The target was a putative membrane protein from Actinomycetota, and the sequence used here may represent just one of its domains.

Target sequence: MRRVQKSSCVSVVVDAPVDDVWRVIADVRRTGEWSHECRSGEWLDGADAAAPGVRFRGRNRARWWRWTRTCRIVVADPPSELVWRTVPTRLIPDSTEWRIRLAPEGGGTRITQSFEVVRAPRLLDPVYALLIPDHRDRDARLTDDLRRIGAVAAGRGVPL

The site combined a largely hydrophobic helical stretch from Arg122 to Leu131, a loop and strand from Arg63 to Arg69, the loop bearing Thr89, Leu91 and Ile92, and the target's N-terminus. The binder was a 63-residue minibinder with two helices and a short strand.

Starting design: MEYDTEELEFLKFALQWIIRQAEEQAKTGKAVGGIYFDNPEKIRKEFEEKIKKLEKELERRAQ

Folding the sequences together gives this model.
């Protein structure tokens, strides 16, 4: 049984302007248009836009179950960088930092998405290894998410 | 890289705990701690098989 993936970085170039891509990724309410895992997102505490310290909730689905995850924005630097962390709870005690960077490239945008597990109980590693897909499959799904971001930003989005 | 015995014992405990939560949801119809199990009976069957494999491995290590 392989150890669980603790970090990754995927990148694609999409055929959409950087500002259009930003408008898709920075609005968590649009996450369900592109993410393979997150079906919907909502701002918390009366917020309506990404800013450092702002919280949002994702409603997620995987093979076995559905769950919600509270997140906090760490960086919102339009149009180039969005960073958030999942908030640990008793039931889901891990925390992962996610980052999306955007850069103009050619006539489009390079989207780079990375994550790093910043907190996880060691005894939960085999649980995660059993229930989370192999890292090659996970990187492929994350890469597909980025392609879908590009399609949505260009007005060509396809329902998941 | 293999997990040590303590990690596998915890995995067994976690799978048993998940089965119990799925069974509780099946009885009550309510999500457990913000998690909703889509098919509790399928989870029970598949996770019981995983637990049996873990028990054989843990028994092997105790010899």
């Amino acid at each position: 049984m392989r150890r669980v993936q603790k970090s990754s970085c995927v990148s694609v170039v999409v055929d959409a302007p950087v500002d259009d891509v930003w408008r898709v990724i920075a609005d968590v309410r649009r996450t369900g248009e592109w993410s393979h895992e997150c079906r919907s997102g909502e701002w918390l505490d009366g917020a309506d836009a990404a800013a450092p310290g702002v919280r949002f909730r994702g409603r997620n689905r995987a093979r076995w179950w559905r769950w919600t995850r509270t997140c906090r924005i760490v960086v919102a630097d339009p149009p180039s960088e969005l960073v958030w962390r999942t908030v640990p709870t008793r039931l889901i005690p891990d925390s992962t930092e996610w980052r999306i960077r955007l850069a103009p490239e050619g006539g489009g945008t390079r989207i780079t998405q990375s994550f790093e597990v910043v907190r996880a109980p060691r005894l939960l590693d085999p649980v995660y290894a059993l229930l989370i897909p192999d890292h090659r499959d996970r990187d492929a799904r994350l890469t597909d998410d980025l392609r879908r971001i590009g399609a949505v930003a260009a007005g060509r989005g396809v329902p998941l | 890289m293999e997990y040590d015995t303590e990690e596998l014992e915890f995995l067994k405990f976690a799978l048993q705990w998940i089965i119990r939560q799925a069974e509780e949801q099946a009885k009550t119809g309510k999500a457990v701690g913000g998690i909703y199990f889509d098919n509790p009976e399928k989870i029970r069957k598949e996770f019981e098989e995983k637990i049996k494999k873990l028990e054989k491995e843990l028994e092997r290590r105790a010899q």

All structures and binding effects described here were computed rather than measured, and may be mistaken. Each trial mutated the parent, meaning the best design so far, and was compared with it.

Trial 1 changed the binder's Glu6 to Lys, and computed binding stayed about the same. In the first helix, the glutamate had rested against the target's Leu123, which the lysine only grazed. This contact apparently mattered little, even with the charge reversed. The parent was kept.

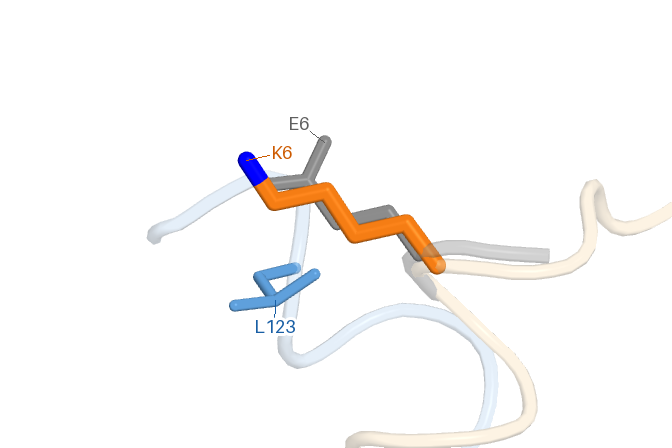
Glu6 to Lys beside the target's Leu123, with the old side chain in gray, the new one in orange and the target in blue. Here and below, any dashes link polar atoms that lie close in one sampled model; the text counts only contacts that most of the models share.

Trial 2 changed Leu11 to Met and was predicted to strengthen binding. From the first helix, leucine had touched the target's Met1, Pro126, Val127 and Leu130, while methionine retained Pro126 and Leu130. Farther away, contacts with the target's Trp64 and Trp65 were redistributed. The local contacts do not explain the gain, though a flexible hydrophobic side chain may have let the binder settle differently. This design became the parent.

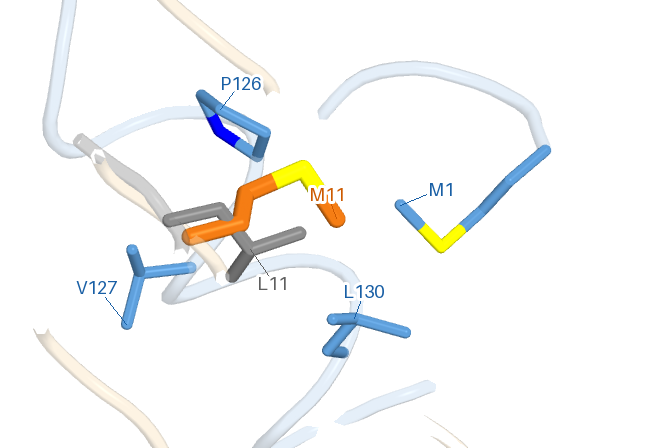
Leu11 to Met, with the target's Met1, Pro126, Val127 and Leu130.

Trial 3 combined Glu2 to Asp, Phe10 to Ala and Ile18 to Val, and the modelled interface deteriorated. Asp2 preserved a backbone hydrogen bond to the target's Arg3, and Val18 still met Leu131. Phe10, however, had covered the target's Leu123, Leu124 and Val127, of which alanine reached only Leu123. The lost hydrophobic cover is a plausible cause, although it was not tested alone. The mutations were discarded.

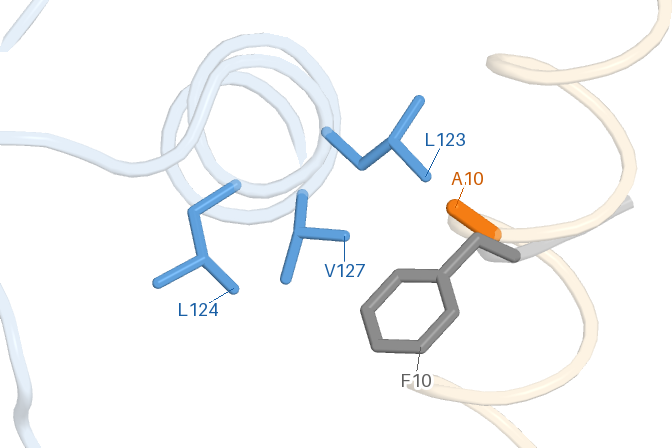
Phe10 to Ala, with the target's Leu123, Leu124 and Val127.

In trial 4, Lys50 to Glu in the second helix had a positive predicted effect. Both side chains lay against the target's Leu130, and the only added contact was a distant one, between the binder's Glu7 and the target's Arg122. Since the site was rich in arginine, replacing a positive charge with a negative one may have improved the overall electrostatics. Glu50 was carried forward.

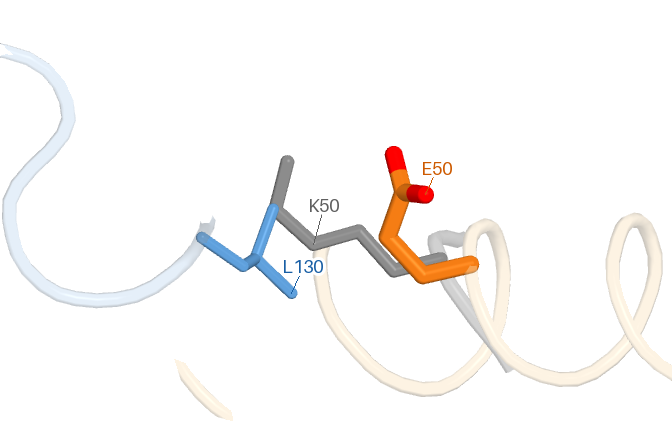
Lys50 to Glu beside the target's Leu130.

Computed binding went down in trial 5, which changed Ile18 to Leu. Either isomer reached the target's Leu131 from the first helix, but with leucine the binder's Asp38 and Asn39 lost packing against the target's Arg66 and Trp64. The same losses had accompanied valine in trial 3, suggesting that the shape of isoleucine helped position the binder. Ile18 stayed.

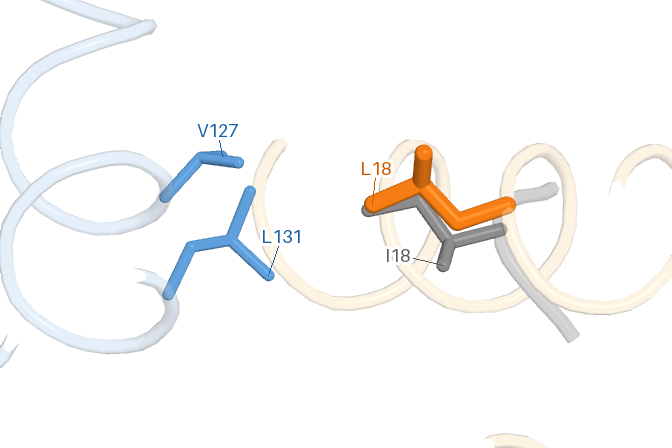
Ile18 to Leu, with the target's Val127 and Leu131.

Trial 6 brought together Met11 to Leu, Tyr36 to Lys and Phe47 to Met, and the modelled interface improved. The restored leucine exchanged contact with the target's Met1 for Val127, keeping Pro126 and Leu130. In the binder's strand, Lys36 gave up the tyrosine's packing against the target's Arg66 but kept the backbone hydrogen bond to it. In the second helix, Phe47 had touched the target's Trp65, Leu130 and Leu131; methionine touched only Leu131, while the binder's Phe37 now met Trp65. These contacts offer no clear explanation, and no single mutation can be credited. All three entered the parent.

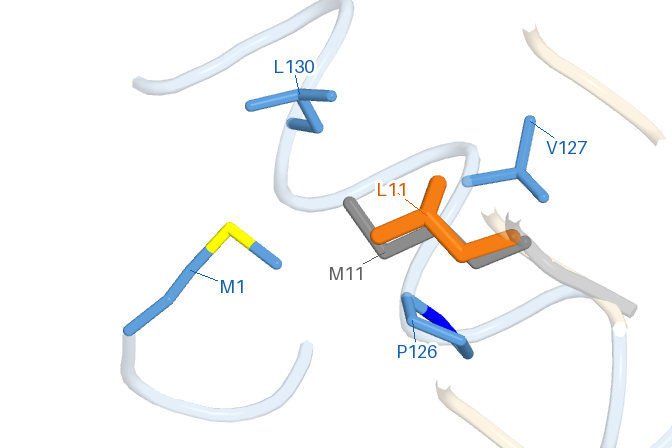
Met11 to Leu, with the target's Met1, Pro126, Val127 and Leu130.

Trial 7 changed Glu50 to Lys, and computed binding fell sharply. Contact with the target's Leu130 persisted, but nearby the binder's Glu46 lost its salt bridge to Arg63, and Met47 came away from Leu131. Together with trial 4, this suggested that charge mattered more than direct packing at position 50. The glutamate was retained.

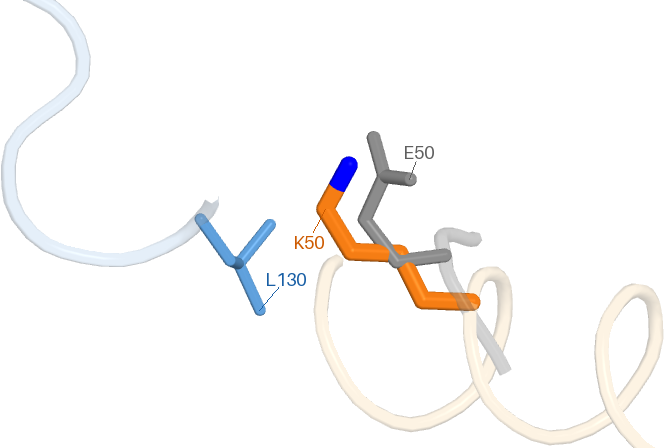
Glu50 to Lys beside the target's Leu130.

Leu11 to Phe, in trial 8, was predicted to weaken binding greatly. Leucine had fitted against the target's Pro126, Val127 and Leu130, whereas the mutant could not be placed reliably, leaving its contacts unknown. A rigid ring may have been too bulky for a space that accepted leucine and methionine. The parent stood.

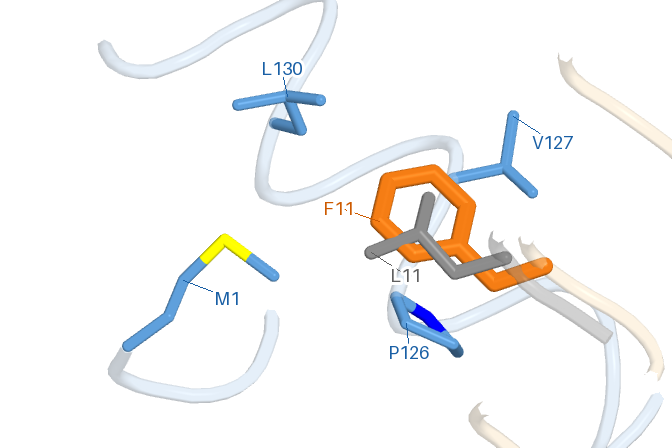
Leu11 to Phe, with the target's Met1, Pro126, Val127 and Leu130.

Trial 9 shortened Glu7 to Asp, with a strongly negative predicted effect. From the start of the first helix, the glutamate had formed salt bridges with the target's Arg3 and Arg122. The mutant's position on the target was uncertain, but aspartate carries the same charge on a chain one carbon shorter, so it may have been unable to reach both arginines. Glu7 was kept.

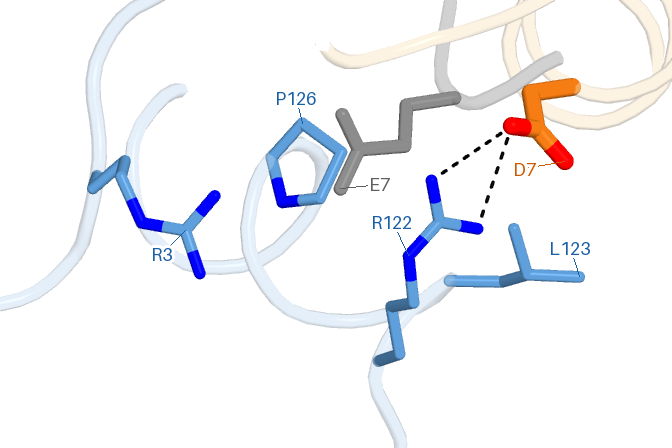
Glu7 to Asp, with the target's Arg3, Arg122, Leu123 and Pro126.

Trial 10 combined Phe10 to Ala, Ala14 to Ser and Glu50 to Arg, and the modelled interface deteriorated badly. Position 10 again lost the target's Leu124 and Val127, while Ser14 brought a polar group to Val127, where alanine had been. Arg50 still met the target's Leu130, but the salt bridge from the binder's Glu46 to Arg63 disappeared, as in trial 7. Any of the three could have contributed, and none was adopted.

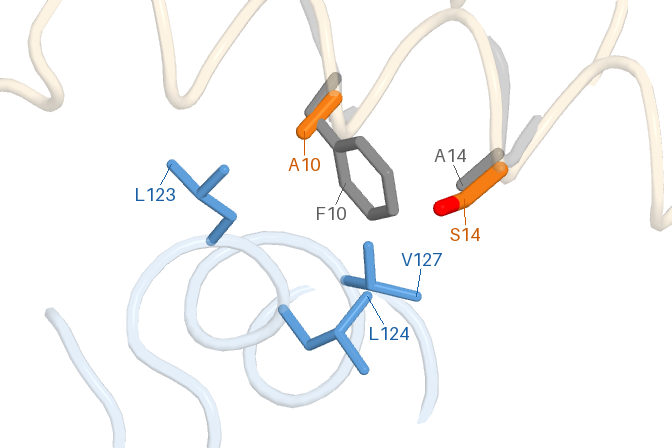
Phe10 to Ala and Ala14 to Ser, with the target's Leu123, Leu124 and Val127.

In trial 11, Tyr3 to Glu sent computed binding steeply down. In the binder's N-terminal loop, the tyrosine had nestled among the target's Met1, Arg2, Arg3, Asp125 and Pro126, hydrogen bonding to Asp125 and the backbone of Arg2. No dependable arrangement emerged for the mutant. Glutamate lacks the broad ring and might be repelled by Asp125, so an arginine-rich site evidently need not welcome acids everywhere. Tyr3 remained.

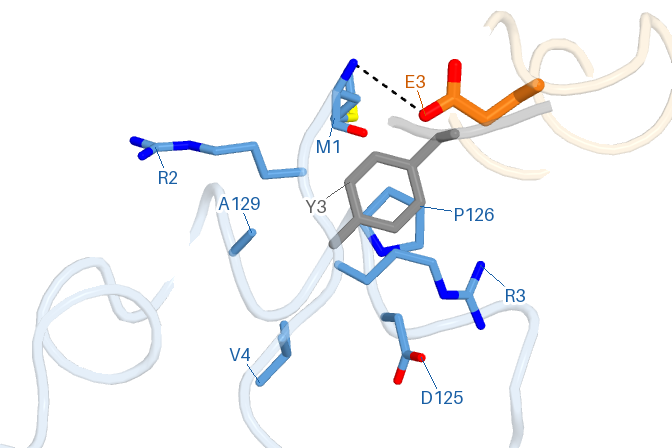
Tyr3 to Glu, with the target's Met1, Arg2, Arg3, Asp125 and Pro126.

Trial 12 changed Glu7 to Met and was predicted to weaken binding severely. Here too, the model left the binder's placement in doubt. Methionine has roughly the reach of glutamate but cannot form its salt bridges to the target's Arg3 and Arg122. Read alongside the aspartate result, this implied a need for both length and negative charge. The parent was unchanged.

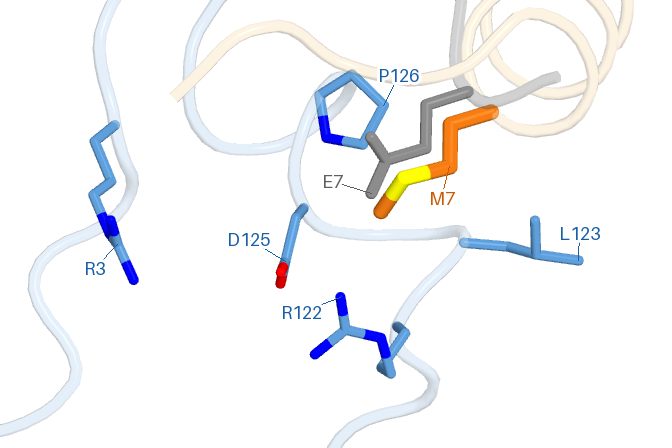
Glu7 to Met, with the target's Arg3, Arg122 and nearby Pro126.

Trial 13 changed the binder's Met1 to Asp, Gly34 to Gln, Asp38 to Met and Lys42 to Gly, and computed binding went up. Gly34, just before the strand, had only skimmed the target. Glutamine formed hydrogen bonds to the backbone of the target's Thr68 and to Thr89, and lay against Thr89 and Ile92; the binder's neighbouring Ile35 also gained Ile92.

At the strand's other end, Met38 gave up the aspartate's salt bridge to the target's Arg66, kept the backbone hydrogen bond to Trp64, and spread across Trp64, Trp65 and Arg66. Positions 1 and 42 had little or no contact before or after. More extensive contact at both ends of the strand is a likely explanation, though the mutations were not separated. All four were carried forward.

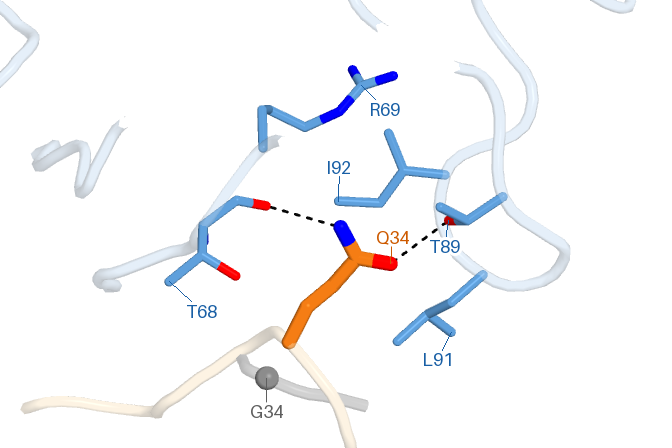
Gly34 to Gln, with the target's Thr68, Arg69, Thr89, Leu91 and Ile92.

For trial 14, which combined Asp1 to Asn, Asp4 to Lys and Leu11 to Gln, the predicted effect was strongly negative. Asn1 made only glancing contacts, and Lys4 lost the aspartate's salt bridge to the target's Arg122. Gln11 left the target's Pro126 and Val127 for Leu123, hydrogen bonding to its backbone, while the binder's Tyr3 shifted from Arg2 and Arg3 toward Arg122 and Leu123. Losing a charge pair and a hydrophobic contact together may have displaced this end of the binder. The set was dropped.

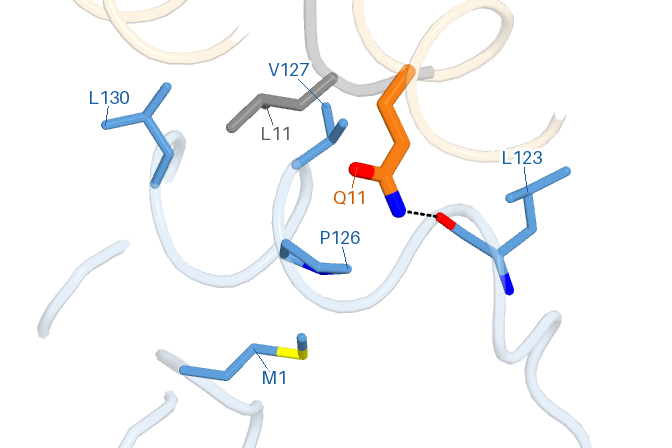
Leu11 to Gln, with the target's Met1, Leu123, Pro126, Val127 and Leu130.

Trial 15 changed Leu15 to Tyr in the first helix, and the modelled interface deteriorated markedly. Both residues touched the target's Leu130, but with tyrosine the binder's Glu50 lost Leu130, Ile43 lost Trp65, and Tyr3 lost its hydrogen bond to Asp125. The larger ring may have disturbed how both helices sat on the target. Leu15 was kept.

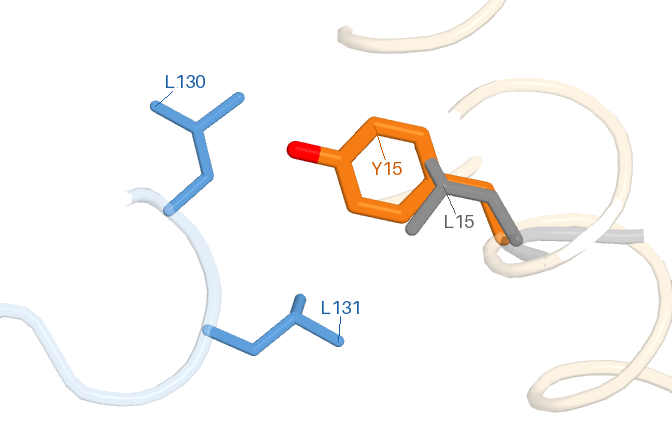
Leu15 to Tyr, with the target's Leu130 and Leu131.

Val32 to Ile, in trial 16, left computed binding essentially unchanged. This loop position only brushed the target's Leu91 with either side chain, so the extra carbon apparently found nothing to engage. The parent was retained.

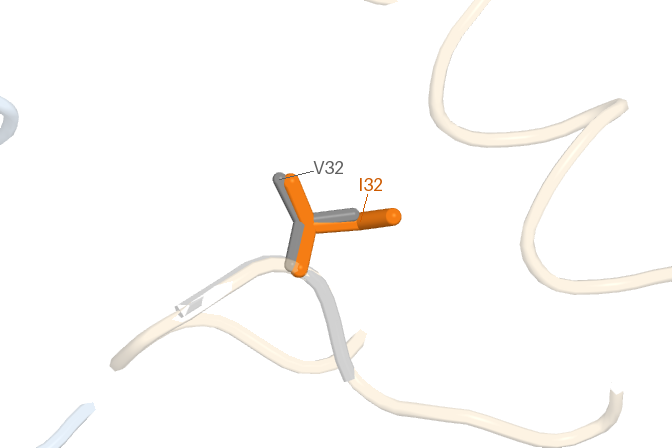
Val32 to Ile, with no target residue near enough to be drawn.

Trial 17 combined Tyr3 to Asn, Glu6 to Asp and Trp17 to Ile, and was predicted to weaken binding substantially. Asn3 kept the hydrogen bond to the backbone of the target's Arg2 but none of the tyrosine's other contacts. Asp6 lacked the salt bridge to the target's Arg122 that Glu6 made in this parent, and Ile17 no longer reached Leu91. Given trials 1 and 11, losing Tyr3 probably mattered more than changing Glu6, while the share due to Trp17 was unknown. None was kept.

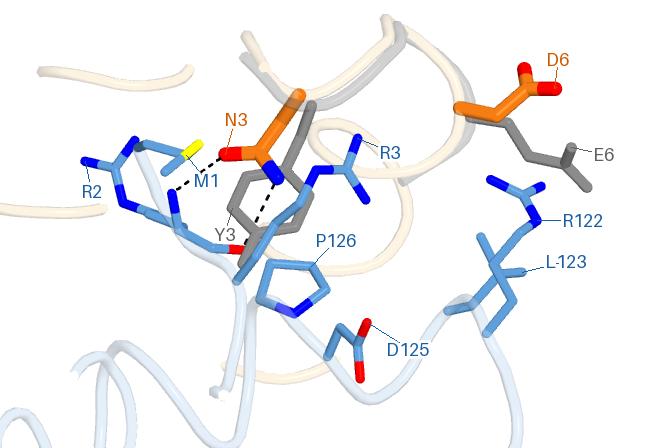
Tyr3 to Asn and Glu6 to Asp, with the target's Arg2, Arg3, Arg122, Leu123, Asp125 and Pro126.

Trial 18 changed Asp1 to Met, Glu46 to Asp and Met47 to Trp, and computed binding dropped a long way. Position 1 remained without steady contact. Asp46 kept a hydrogen bond to the target's Trp64 but lost the glutamate's packing against it and the salt bridge to Arg63. Trp47 added the target's Trp64 and Trp65 to the Leu131 contact, while the binder's Ile43 lost Trp65. The shorter acid, crowding by the large ring, or both may have been responsible. These mutations were also discarded.

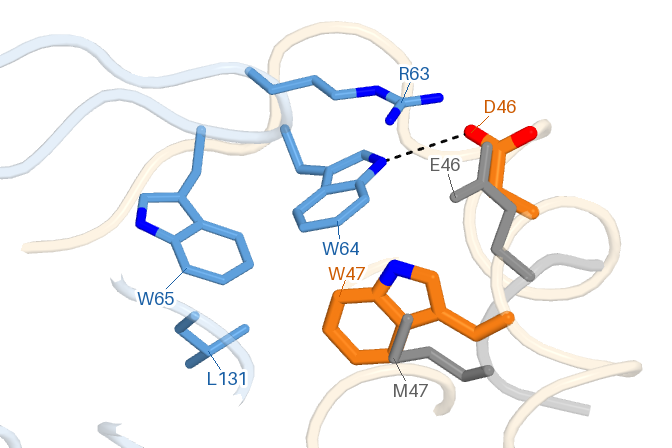
Met47 to Trp and Glu46 to Asp, with the target's Arg63, Trp64, Trp65 and Leu131.

The best design overall came from trial 13. Its interface was modelled with confidence, and its predicted binding was far stronger than that of the start. It carried Asp1, Gln34, Lys36, Met38, Gly42, Met47 and Glu50, with position 11 back at leucine.

Final design: DEYDTEELEFLKFALQWIIRQAEEQAKTGKAVGQIKFMNPEGIRKEMEEEIKKLEKELERRAQ

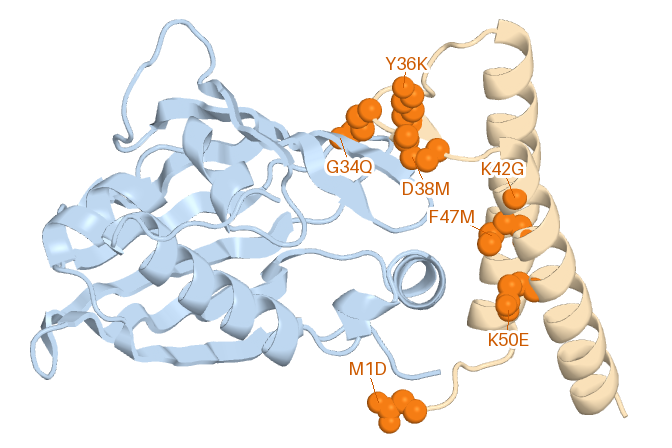
The whole final complex, with the target in pale blue, the binder in pale orange and side chains that differ from the start as orange spheres.

Against this target, the predictions favor a binder that holds the N-terminal corner with Tyr3 and a full-length glutamate at position 7, between the target's Arg3 and Arg122. Along the target's hydrophobic helix, they favor leucine or methionine at binder position 11, leucine at 15 and isoleucine at 18, and probably a large hydrophobic residue at 10. Glutamate is preferred at 50, and Asp4 and Glu46 supply further modelled salt bridges to the target's Arg122 and Arg63.

The binder's strand pairs with the target's backbone at Trp64, Arg66 and Thr68, with Gln34 and Met38 favored at its ends as part of a combined change. Binder positions 6 and 32 appear more tolerant. The predictions argue against aromatic rings at 11 and 15, a positive charge at 50, a shortened or uncharged side chain at 7, and loss of the ring at 3.